The target is thymidylate synthase from Chloroflexota.

Target sequence: MHLHLNQPAVISEIVDGEAIVVNLESGAYYSMRASAGVIWAALLHGKDAQAIATLLGEVYAVPVEAVAHEVDIFIEQLLAEQLVVPAANPPEAMPPLSIDLPPDETFTPPLLEKYTDMADLLLLDPIHEVDAETGWPQPAPKRH

Starting minibinder: QKDRYEEYHKGIIIFIFFFIRAGRNPDDADEEALEAIAFFLAFANKNFGPDAPPDRLYRIARRILERLEERFAERERRQ

The two are predicted to dock like this:
Amino acid sequence: MHLHLNQPAVISEIVDGEAIVVNLESGAYYSMRASAGVIWAALLHGKDAQAIATLLGEVYAVPVEAVAHEVDIFIEQLLAEQLVVPAANPPEAMPPLSIDLPPDETFTPPLLEKYTDMADLLLLDPIHEVDAETGWPQPAPKRH
Amino acid sequence: QKDRYEEYHKGIIIFIFFFIRAGRNPDDADEEALEAIAFFLAFANKNFGPDAPPDRLYRIARRILERLEERFAERERRQ
Repeated sequence: MHLHLNQPAVISEIVDGEAIVVNLESGAYYSMRASAGVIWAALLHGKDAQAIATLLGEVYAVPVEAVAHEVDIFIEQLLAEQLVVPAANPPEAMPPLSIDLPPDETFTPPLLEKYTDMADLLLLDPIHEVDAETGWPQPAPKRH
Repeated sequence: QKDRYEEYHKGIIIFIFFFIRAGRNPDDADEEALEAIAFFLAFANKNFGPDAPPDRLYRIARRILERLEERFAERERRQ
């Protein structure tokens, strides 16, 4: 199974070793550090779950069986949050994979840090409520 | 317009990055958060101008900036 970023709804960059992800349709945003960041970068580079578990084993100097289940759980979380979608083919050209971890970093289970305190910003200007001529939002009608 | 939208996405993400970091450790985020605000304002002026259109991504970015400024104001009250 190949996984792609759920474009155009989801935008992502890796900034100073931290993956920052925003879902513009849900209004949630996420941070992925440490093992979560490695998994995210590897997914966008086109690695499948088995290749990611192998990479984690190499990076953290642990047996692959110690991390394989955690990789599967984390990928299920990414799918449930609609950050990635299944695809028939690997992603097209991607930047080279670069892992930027502190020396001697110990493996910890990946954490998907989710934040929803900006969700109201995404609902302020839904496209179907914007005046096409002016670009200004229209208030939704209220029932009595 | 594709290059302009990609610059907006990068600006939003950089701002969210500093917003998250300021929430974790307000003392570590002072100079980096100020640089992110300055960078984003310069980026917005380059891409929107002073009469920036009511673009959804621009309005999102402005609201994020406002919340970052609230976190700085909250920290200063503790000092």

Every structure and every effect on binding described here is a computed prediction, not a measurement.

## Binder positions 17, 24 and 63

True or false: leucine in place of Phe17, tryptophan in place of Arg24 and asparagine in place of Arg63 would boost affinity. False; predicted affinity goes down, so the starting design remains our template, the best design so far.

In the template, Phe17 lies against the target's Val15, Asp16, Glu18 and Ile20, Arg24 forms salt bridges with target Glu18 and Glu113, and Arg63 touches target Leu121. The variant cannot be placed reliably on the target, so we cannot tell which change matters.

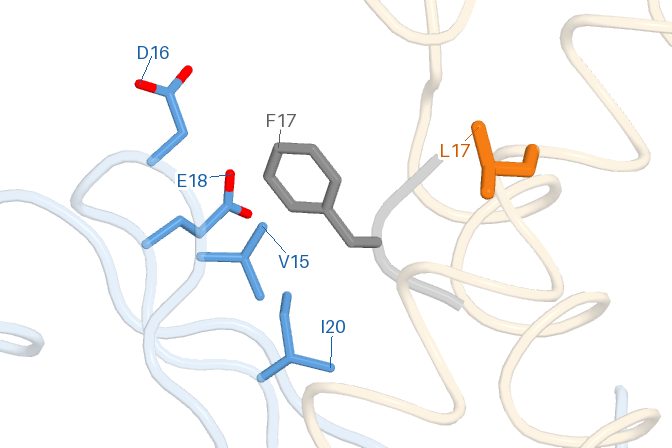
Leucine in place of Phe17, overlaid on the template's pose near target Val15, Asp16, Glu18 and Ile20, with the old side chain gray, the new one orange and target residues blue. The close-ups each come from a single predicted structure, whose polar contacts are dashed; some don't hold up in repeat predictions, and the text doesn't count them.

## Binder positions 19, 24 and 59

Do histidine in place of Phe19, tyrosine in place of Arg24 and lysine in place of Arg59 leave affinity intact? No, computed affinity drops.

No dependable pose emerges. Lysine could in principle keep Arg59's salt bridge to target Asp125, but tyrosine cannot supply Arg24's charge, and histidine is a more polar partner than Phe19 for target Tyr29 and Met118.

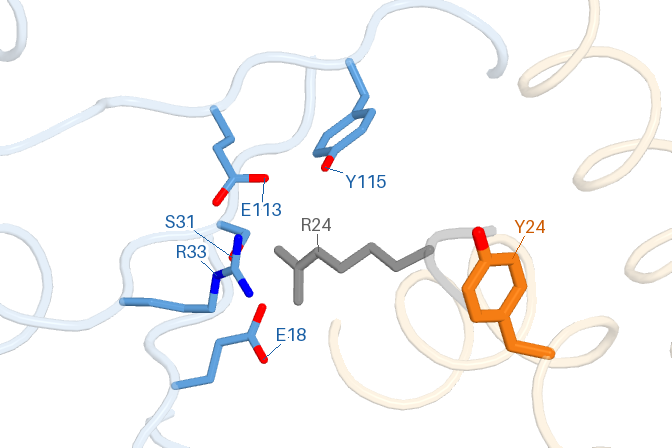
Tyrosine in place of Arg24, overlaid on the template's pose near target Glu18 and Glu113.

## Binder positions 24 and 64

Is it correct that aspartate in place of Arg24, with tyrosine in place of Ile64, outperforms the template? Incorrect; the variant is predicted to underperform.

Its placement is uncertain, but aspartate would plausibly repel the glutamates that Arg24 pairs with. Tyrosine may also be too bulky where Ile64 meets target Met118.

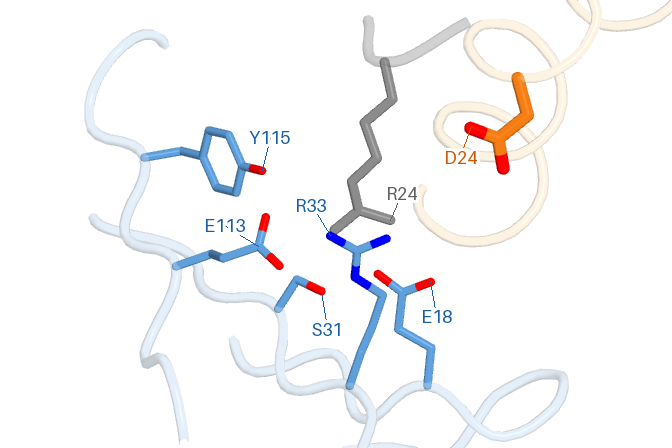
Aspartate in place of Arg24, overlaid on the template's pose near target Glu18, Arg33 and Glu113.

## Binder positions 13, 21 and 67

With asparagine in place of Ile13, leucine in place of Arg21 and lysine in place of Arg67, the variant binds about as well as the template: true or false? False; it is expected to bind worse.

Ile13 covers target Ile11, Ser12, Glu13 and Ile20, a partly greasy surface that may suit asparagine poorly. Arg21 pairs with target Asp16 and Glu18, and Arg67 with target Asp120. Without a trustworthy new pose, the cause stays open.

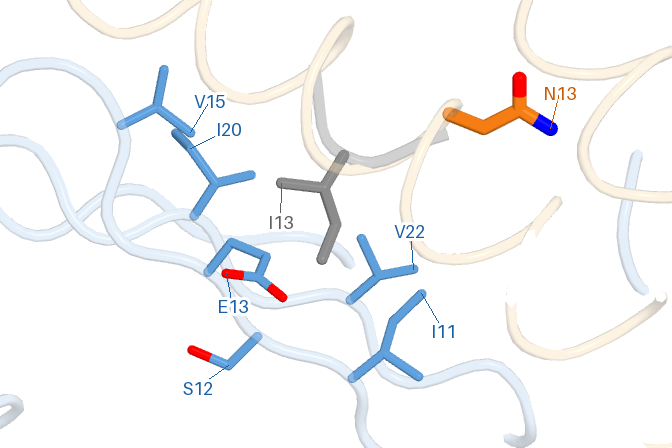
Asparagine in place of Ile13, overlaid on the template's pose near target Ile11, Glu13 and Ile20.

## Binder positions 17 and 59

Would passing over tyrosine in place of Phe17 and leucine in place of Arg59 mean missing a better binder? Yes; this variant is predicted to bind better, and it becomes the template.

Tyr17 keeps the ring's contacts with target Val15, Glu18 and Ile20 and adds a hydrogen bond to target Asp16. A ring with a polar tip seems to suit this hydrophobic patch edged with acids, though the two mutations are not tested separately. The pose shifts, Leu59 gives up the bridge to target Asp125, and binder Arg21 loses its salt bridges, so those pairings appear dispensable.

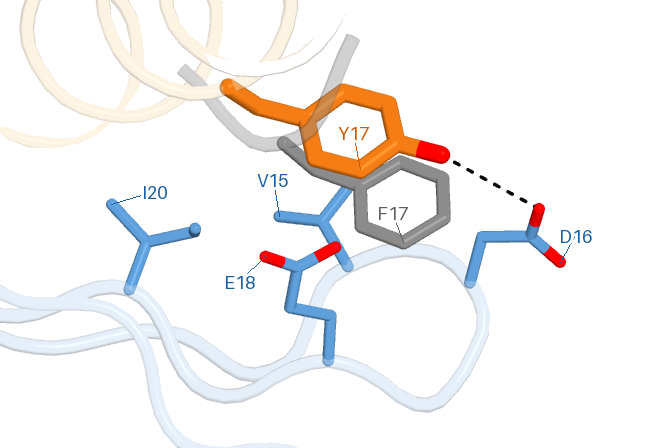
Tyrosine in place of Phe17, with target Val15, Asp16, Glu18 and Ile20.

## Binder positions 15, 24 and 63

Can you say whether the binder attaches better with tryptophan in place of Phe15, tyrosine in place of Arg24 and isoleucine in place of Arg63? No, its modelled attachment is far weaker.

In the template, Phe15 touches target Met118, and Arg63 pairs with target Asp120. The variant has no convincing pose, perhaps because it removes positive charge from two acidic sites at once.

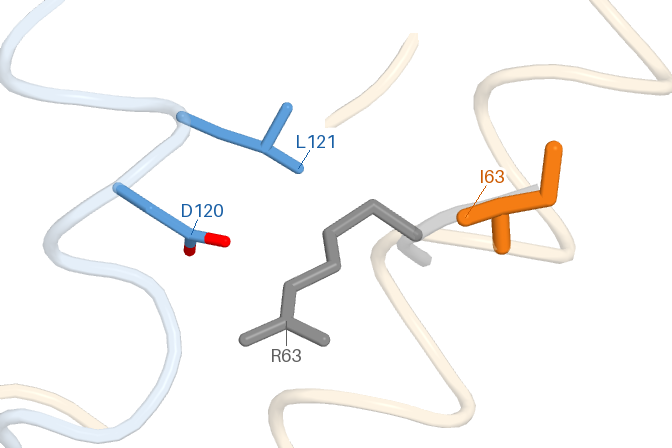
Isoleucine in place of Arg63, overlaid on the template's pose near target Asp120 and Leu121.

## Binder positions 13 and 53

True or false: valine in place of Ile13 and alanine in place of Pro53 would raise affinity. False; predicted affinity stays about level, and the template stands.

Valine reaches the same target residues as isoleucine, while Ala53 loses only a glancing contact with target Trp136. The pose shifts and picks up contacts elsewhere without evident benefit. Position 13 apparently does not need isoleucine's full bulk.

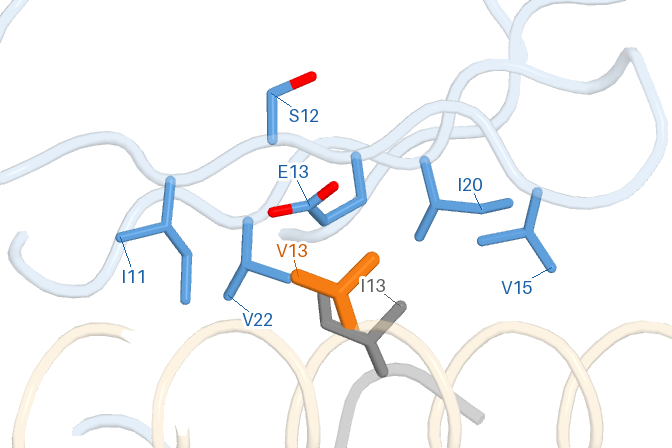
Valine in place of Ile13, with target Ile11, Ser12, Glu13 and Ile20.

## Binder positions 10, 13 and 19

Is affinity unchanged by arginine in place of Lys10, alanine in place of Ile13 and tyrosine in place of Phe19? No, computed affinity actually increases, and all three mutations carry forward.

Arg10 stays against target Glu13. Ala13 keeps target Glu13 and Ile20 but releases Ile11 and Ser12, and Tyr19 keeps target Met118 but leaves Tyr29. In the shifted pose, binder Arg56 hydrogen bonds to the backbone of target Leu122. A smaller residue 13 may let the helix settle differently on the target's strands, but no single mutation can take the credit.

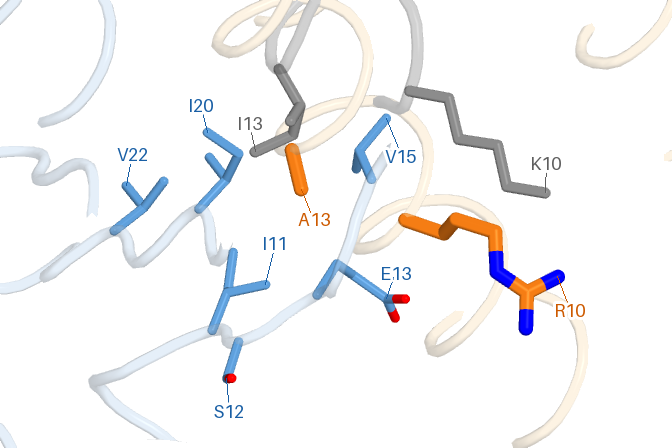
Alanine in place of Ile13 and arginine in place of Lys10, with target Ile11, Glu13 and Ile20.

## Binder positions 17 and 55

Is it fair to say that arginine in place of Tyr17, with proline in place of Asp55, outperforms the template? No; it is predicted to underperform by a wide margin.

Arg17 retains the packing and forms salt bridges with target Asp16 and Glu18, while residue 55 has no lasting target contact before or after. The contacts do not explain the loss. The ring may matter, or proline may distort the binder's loop.

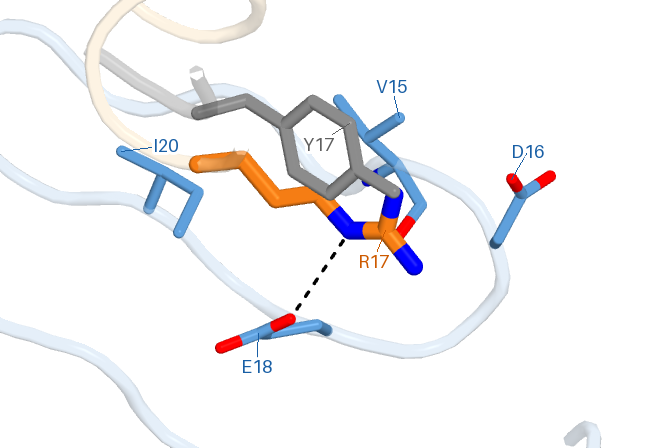
Arginine in place of Tyr17 near target Asp16 and Glu18, with the old binder overlaid on the new pose.

## Binder positions 5 and 9

Glutamates in place of Tyr5 and His9 give about the same binding as the template: true or false? False; modelled binding is better, and this is our new template.

Residue 5 has no stable target contact either way, and Glu9 rests on target Ile11 as histidine did. The gain may be indirect: the pose shifts, bringing binder Leu59 onto target Pro126 and binder Arg63 into a salt bridge with target Glu129.

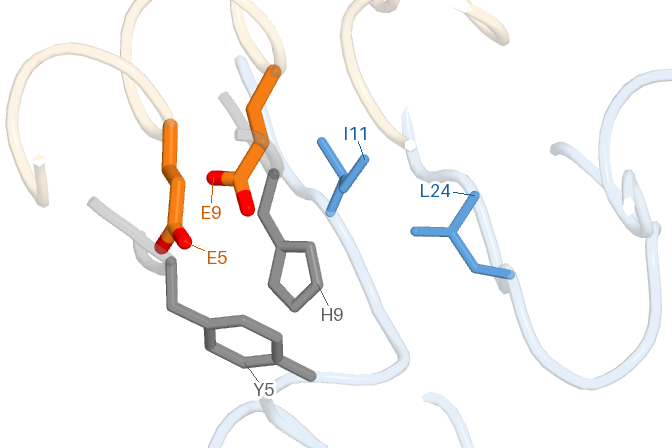
Glutamates in place of His9 and Tyr5, with target Ile11 and Leu24.

## Binder positions 11, 49 and 76

Suppose we skip isoleucine in place of Gly11, glutamate in place of Gly49 and lysine in place of Glu76. Do we miss a better binder? Yes; predicted binding improves, and all three join the template.

None of these positions holds a steady target contact before or after, so contacts offer no explanation. One possibility is that replacing flexible Gly11 steadies the binder's first helix.

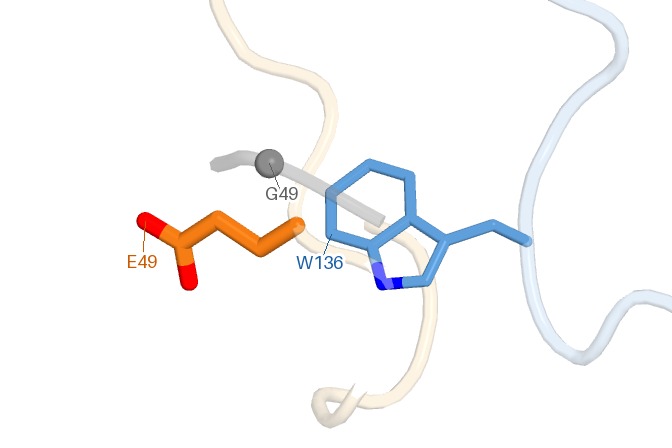
Glutamate in place of Gly49, with target Trp136.

## Binder positions 24 and 64

Does the binder attach better with alanine in place of Arg24 and lysine in place of Ile64? No, it is expected to attach far less well.

The variant finds no reliable pose. Alanine cannot reproduce Arg24's salt bridges or its hydrogen bond to target Ser31, and lysine would bring a charge to the hydrophobic contact with target Met118. Either could be costly.

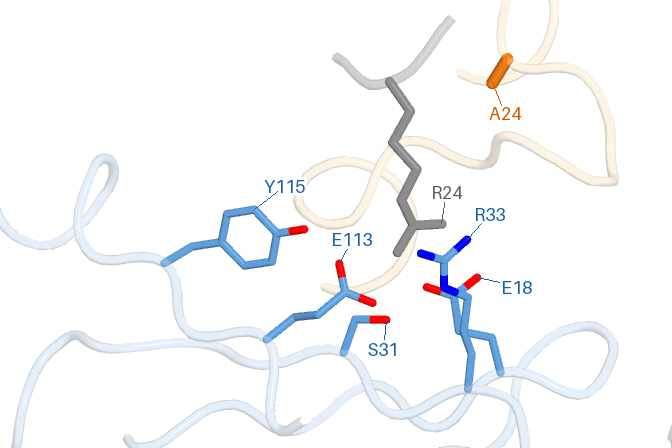
Alanine in place of Arg24, overlaid on the template's pose near target Glu18, Ser31 and Glu113.

## Binder positions 50 and 58

True or false: arginine in place of Pro50 and histidine in place of Tyr58 would boost affinity. False; computed affinity falls sharply.

Tyr58 only grazes target Gln138, and neither new residue engages the target. Contacts are even gained elsewhere, so they do not account for the fall. The original residues may help the binder hold its shape.

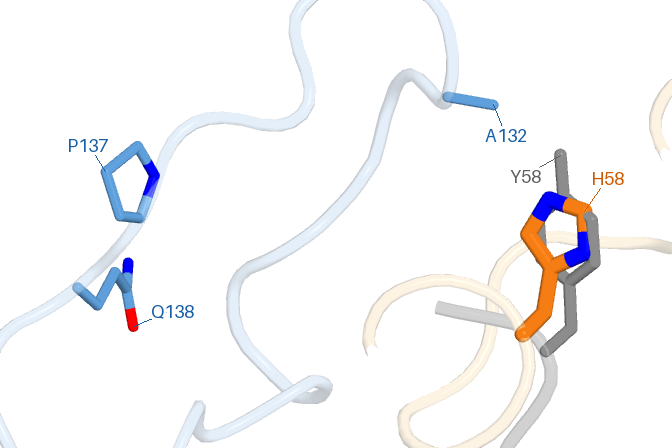
Histidine in place of Tyr58, with target Ala132, Pro137 and Gln138.

## Binder positions 24 and 47

Do aspartate in place of Arg24 and methionine in place of Asn47 leave affinity intact? No, predicted affinity drops.

Asp24 keeps none of arginine's contacts with target Glu18, Ser31, Arg33 and Glu113. Residue 47 has no regular target partner in either form, which makes the shorter, oppositely charged residue 24 the likelier cause.

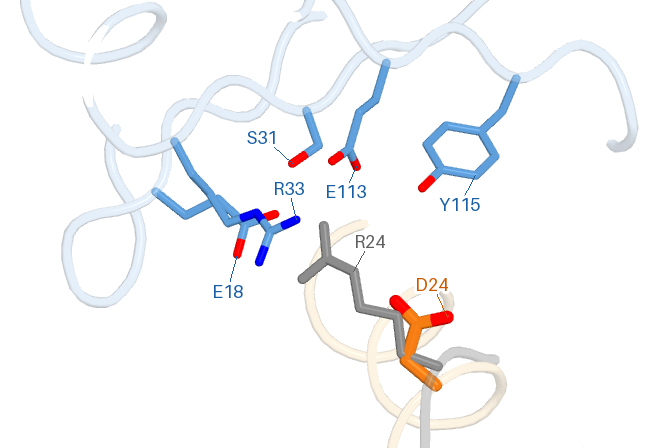
Aspartate in place of Arg24, with target Glu18, Ser31, Arg33 and Glu113.

## Binder positions 24 and 53

Is it correct that glycine in place of Arg24, with valine in place of Pro53, beats the template? Incorrect; its modelled binding is far worse.

The complex is too uncertain to read contacts from. Glycine removes the side chain that reaches the target's glutamates and may loosen the helix, whereas Pro53 only brushes target Trp136.

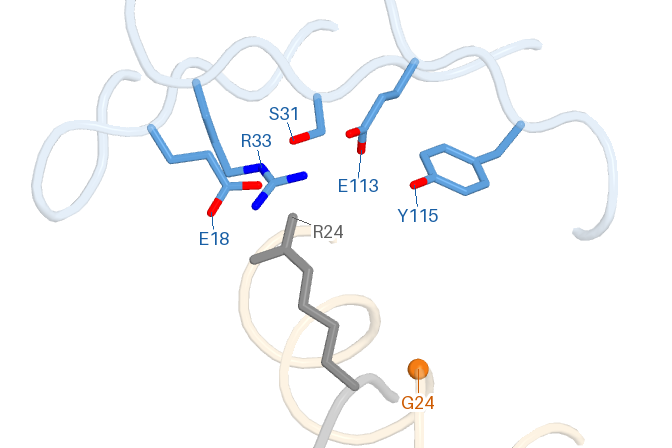
Glycine in place of Arg24, with target Glu18, Ser31 and Glu113.

## Binder positions 16 and 49

With lysine in place of Ile16 and aspartate in place of Glu49, variant and template bind about equally: true or false? False; the variant is predicted to bind far worse.

Ile16 sits on target Ile20, Val22 and Tyr29, a hydrophobic strand surface. No credible new pose appears, but burying lysine's charge there is a likelier culprit than shortening an acidic loop residue.

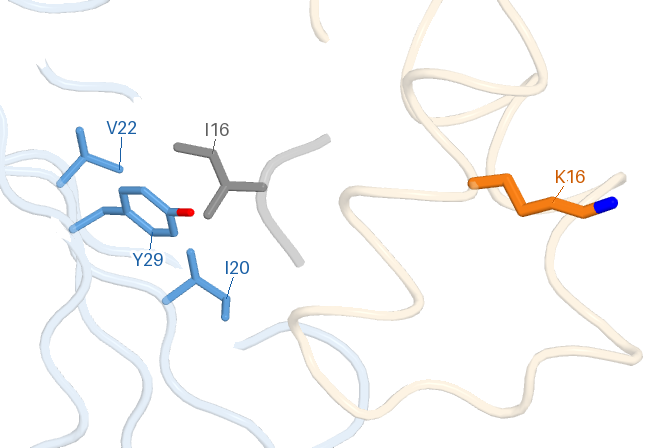
Lysine in place of Ile16, overlaid on the template's pose near target Ile20, Val22 and Tyr29.

## Binder positions 17, 34 and 57

Would leaving out leucine in place of Tyr17, methionine in place of Leu34 and phenylalanine in place of Leu57 cost us a better binder? No; computed binding declines steeply.

Leu17 still touches target Val15, Glu18 and Ile20 but loses the hydrogen bond to Asp16, and binder Ala13 parts from target Ile20. Phe57 leans on target Leu24, which leucine only skimmed, and Met34 has no target partner. Binder Arg21 regains its bridge to target Glu18. The result fits a preference for tyrosine at 17 without proving it.

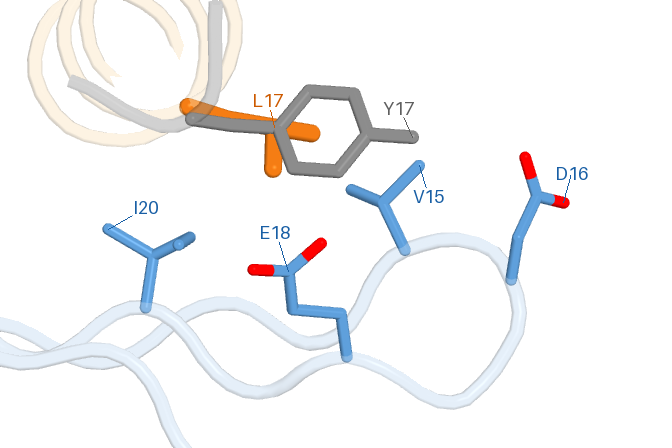
Leucine in place of Tyr17, with target Val15, Asp16, Glu18 and Ile20.

## Binder positions 63 and 67

Can you tell whether asparagine in place of Arg63 and glutamate in place of Arg67 make the binder attach better? They do not; predicted attachment is about as before, and the template stays.

The salt bridges to target Glu129 and Asp120 disappear, as does a hydrogen bond to the backbone of target Asp117. Yet Asn63 still meets target Leu121, and Glu67 meets target Met118 and Leu121, suggesting that these arginines' charges are not essential.

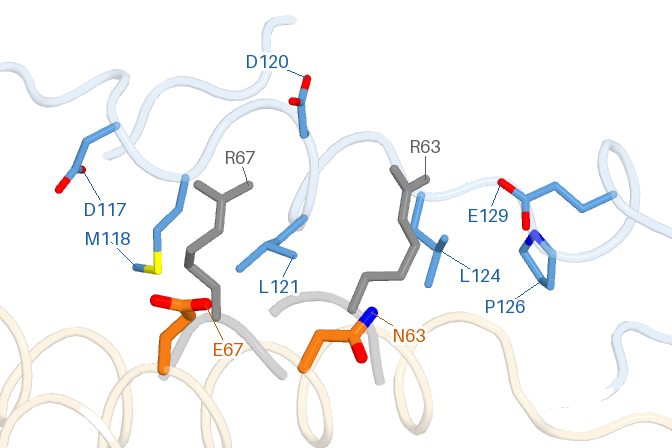
Glutamate in place of Arg67 and asparagine in place of Arg63, with target Met118, Asp120, Leu121 and Glu129.

## Binder positions 52, 57 and 63

True or false: glycine in place of Ala52, phenylalanine in place of Leu57 and isoleucine in place of Arg63 would raise affinity. False; expected affinity is far lower.

The pose shifts, with Phe57 now against target Ile11 and Gly52, like alanine, making no steady contact. Ile63 keeps target Leu121 but loses Leu124 and Glu129, and binder Arg67 loses target Asp120. Since the previous variant tolerates losing those bridges, the bulkier Phe57, the branched Ile63 or a looser loop may be responsible.

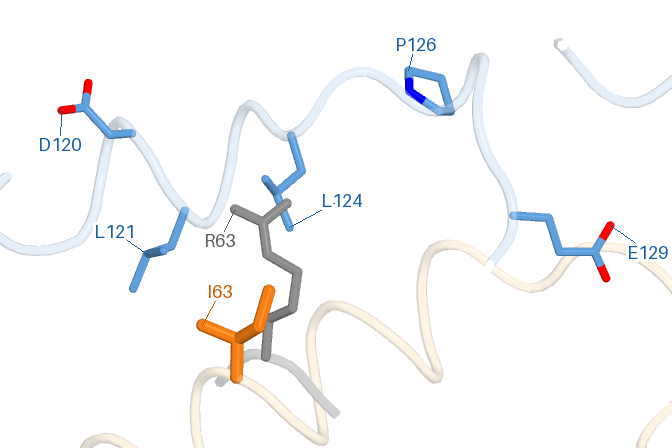
Isoleucine in place of Arg63, with target Asp120, Leu121, Leu124 and Glu129.

## The resulting design and what the target favors

The best design is the template that gains Ile11, Glu49 and Lys76, while carrying Glu5, Glu9, Arg10, Ala13, Tyr17, Tyr19 and Leu59 from earlier variants. It is predicted to bind far better than the start, with a confidently modelled interface.

Final sequence: QKDREEEYERIIAIFIYFYIRAGRNPDDADEEALEAIAFFLAFANKNFEPDAPPDRLYLIARRILERLEERFAERKRRQ

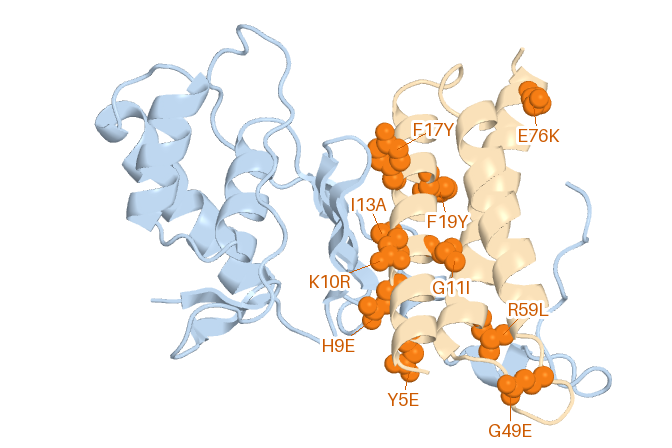
The whole final complex, with the target pale blue, the binder pale orange and side chains that differ from the start as orange spheres.

The predictions favor a first helix that lays hydrophobic side chains on the target's strands: binder Ile16 on target Ile20, Val22 and Tyr29, and binder Ile20 on target Tyr29 and Tyr115. Binder position 13 can be small and nonpolar, while 17 does best as tyrosine, combining packing with a hydrogen bond to target Asp16. They also favor keeping binder Arg24 between target Glu18 and Glu113. Every variant that replaces it fares worse, although each carries other mutations too.

On the target's Met118 and Leu121, the predictions favor packing from binder Tyr19, Ile64 and residues 63 and 67, whose salt bridges appear optional. With the caution that mutations come in groups, they argue against charge at binder positions 16, 17 and 64, phenylalanine at 57, isoleucine at 63, and replacing Pro50 and Tyr58 together, even though that pair hardly touches the target.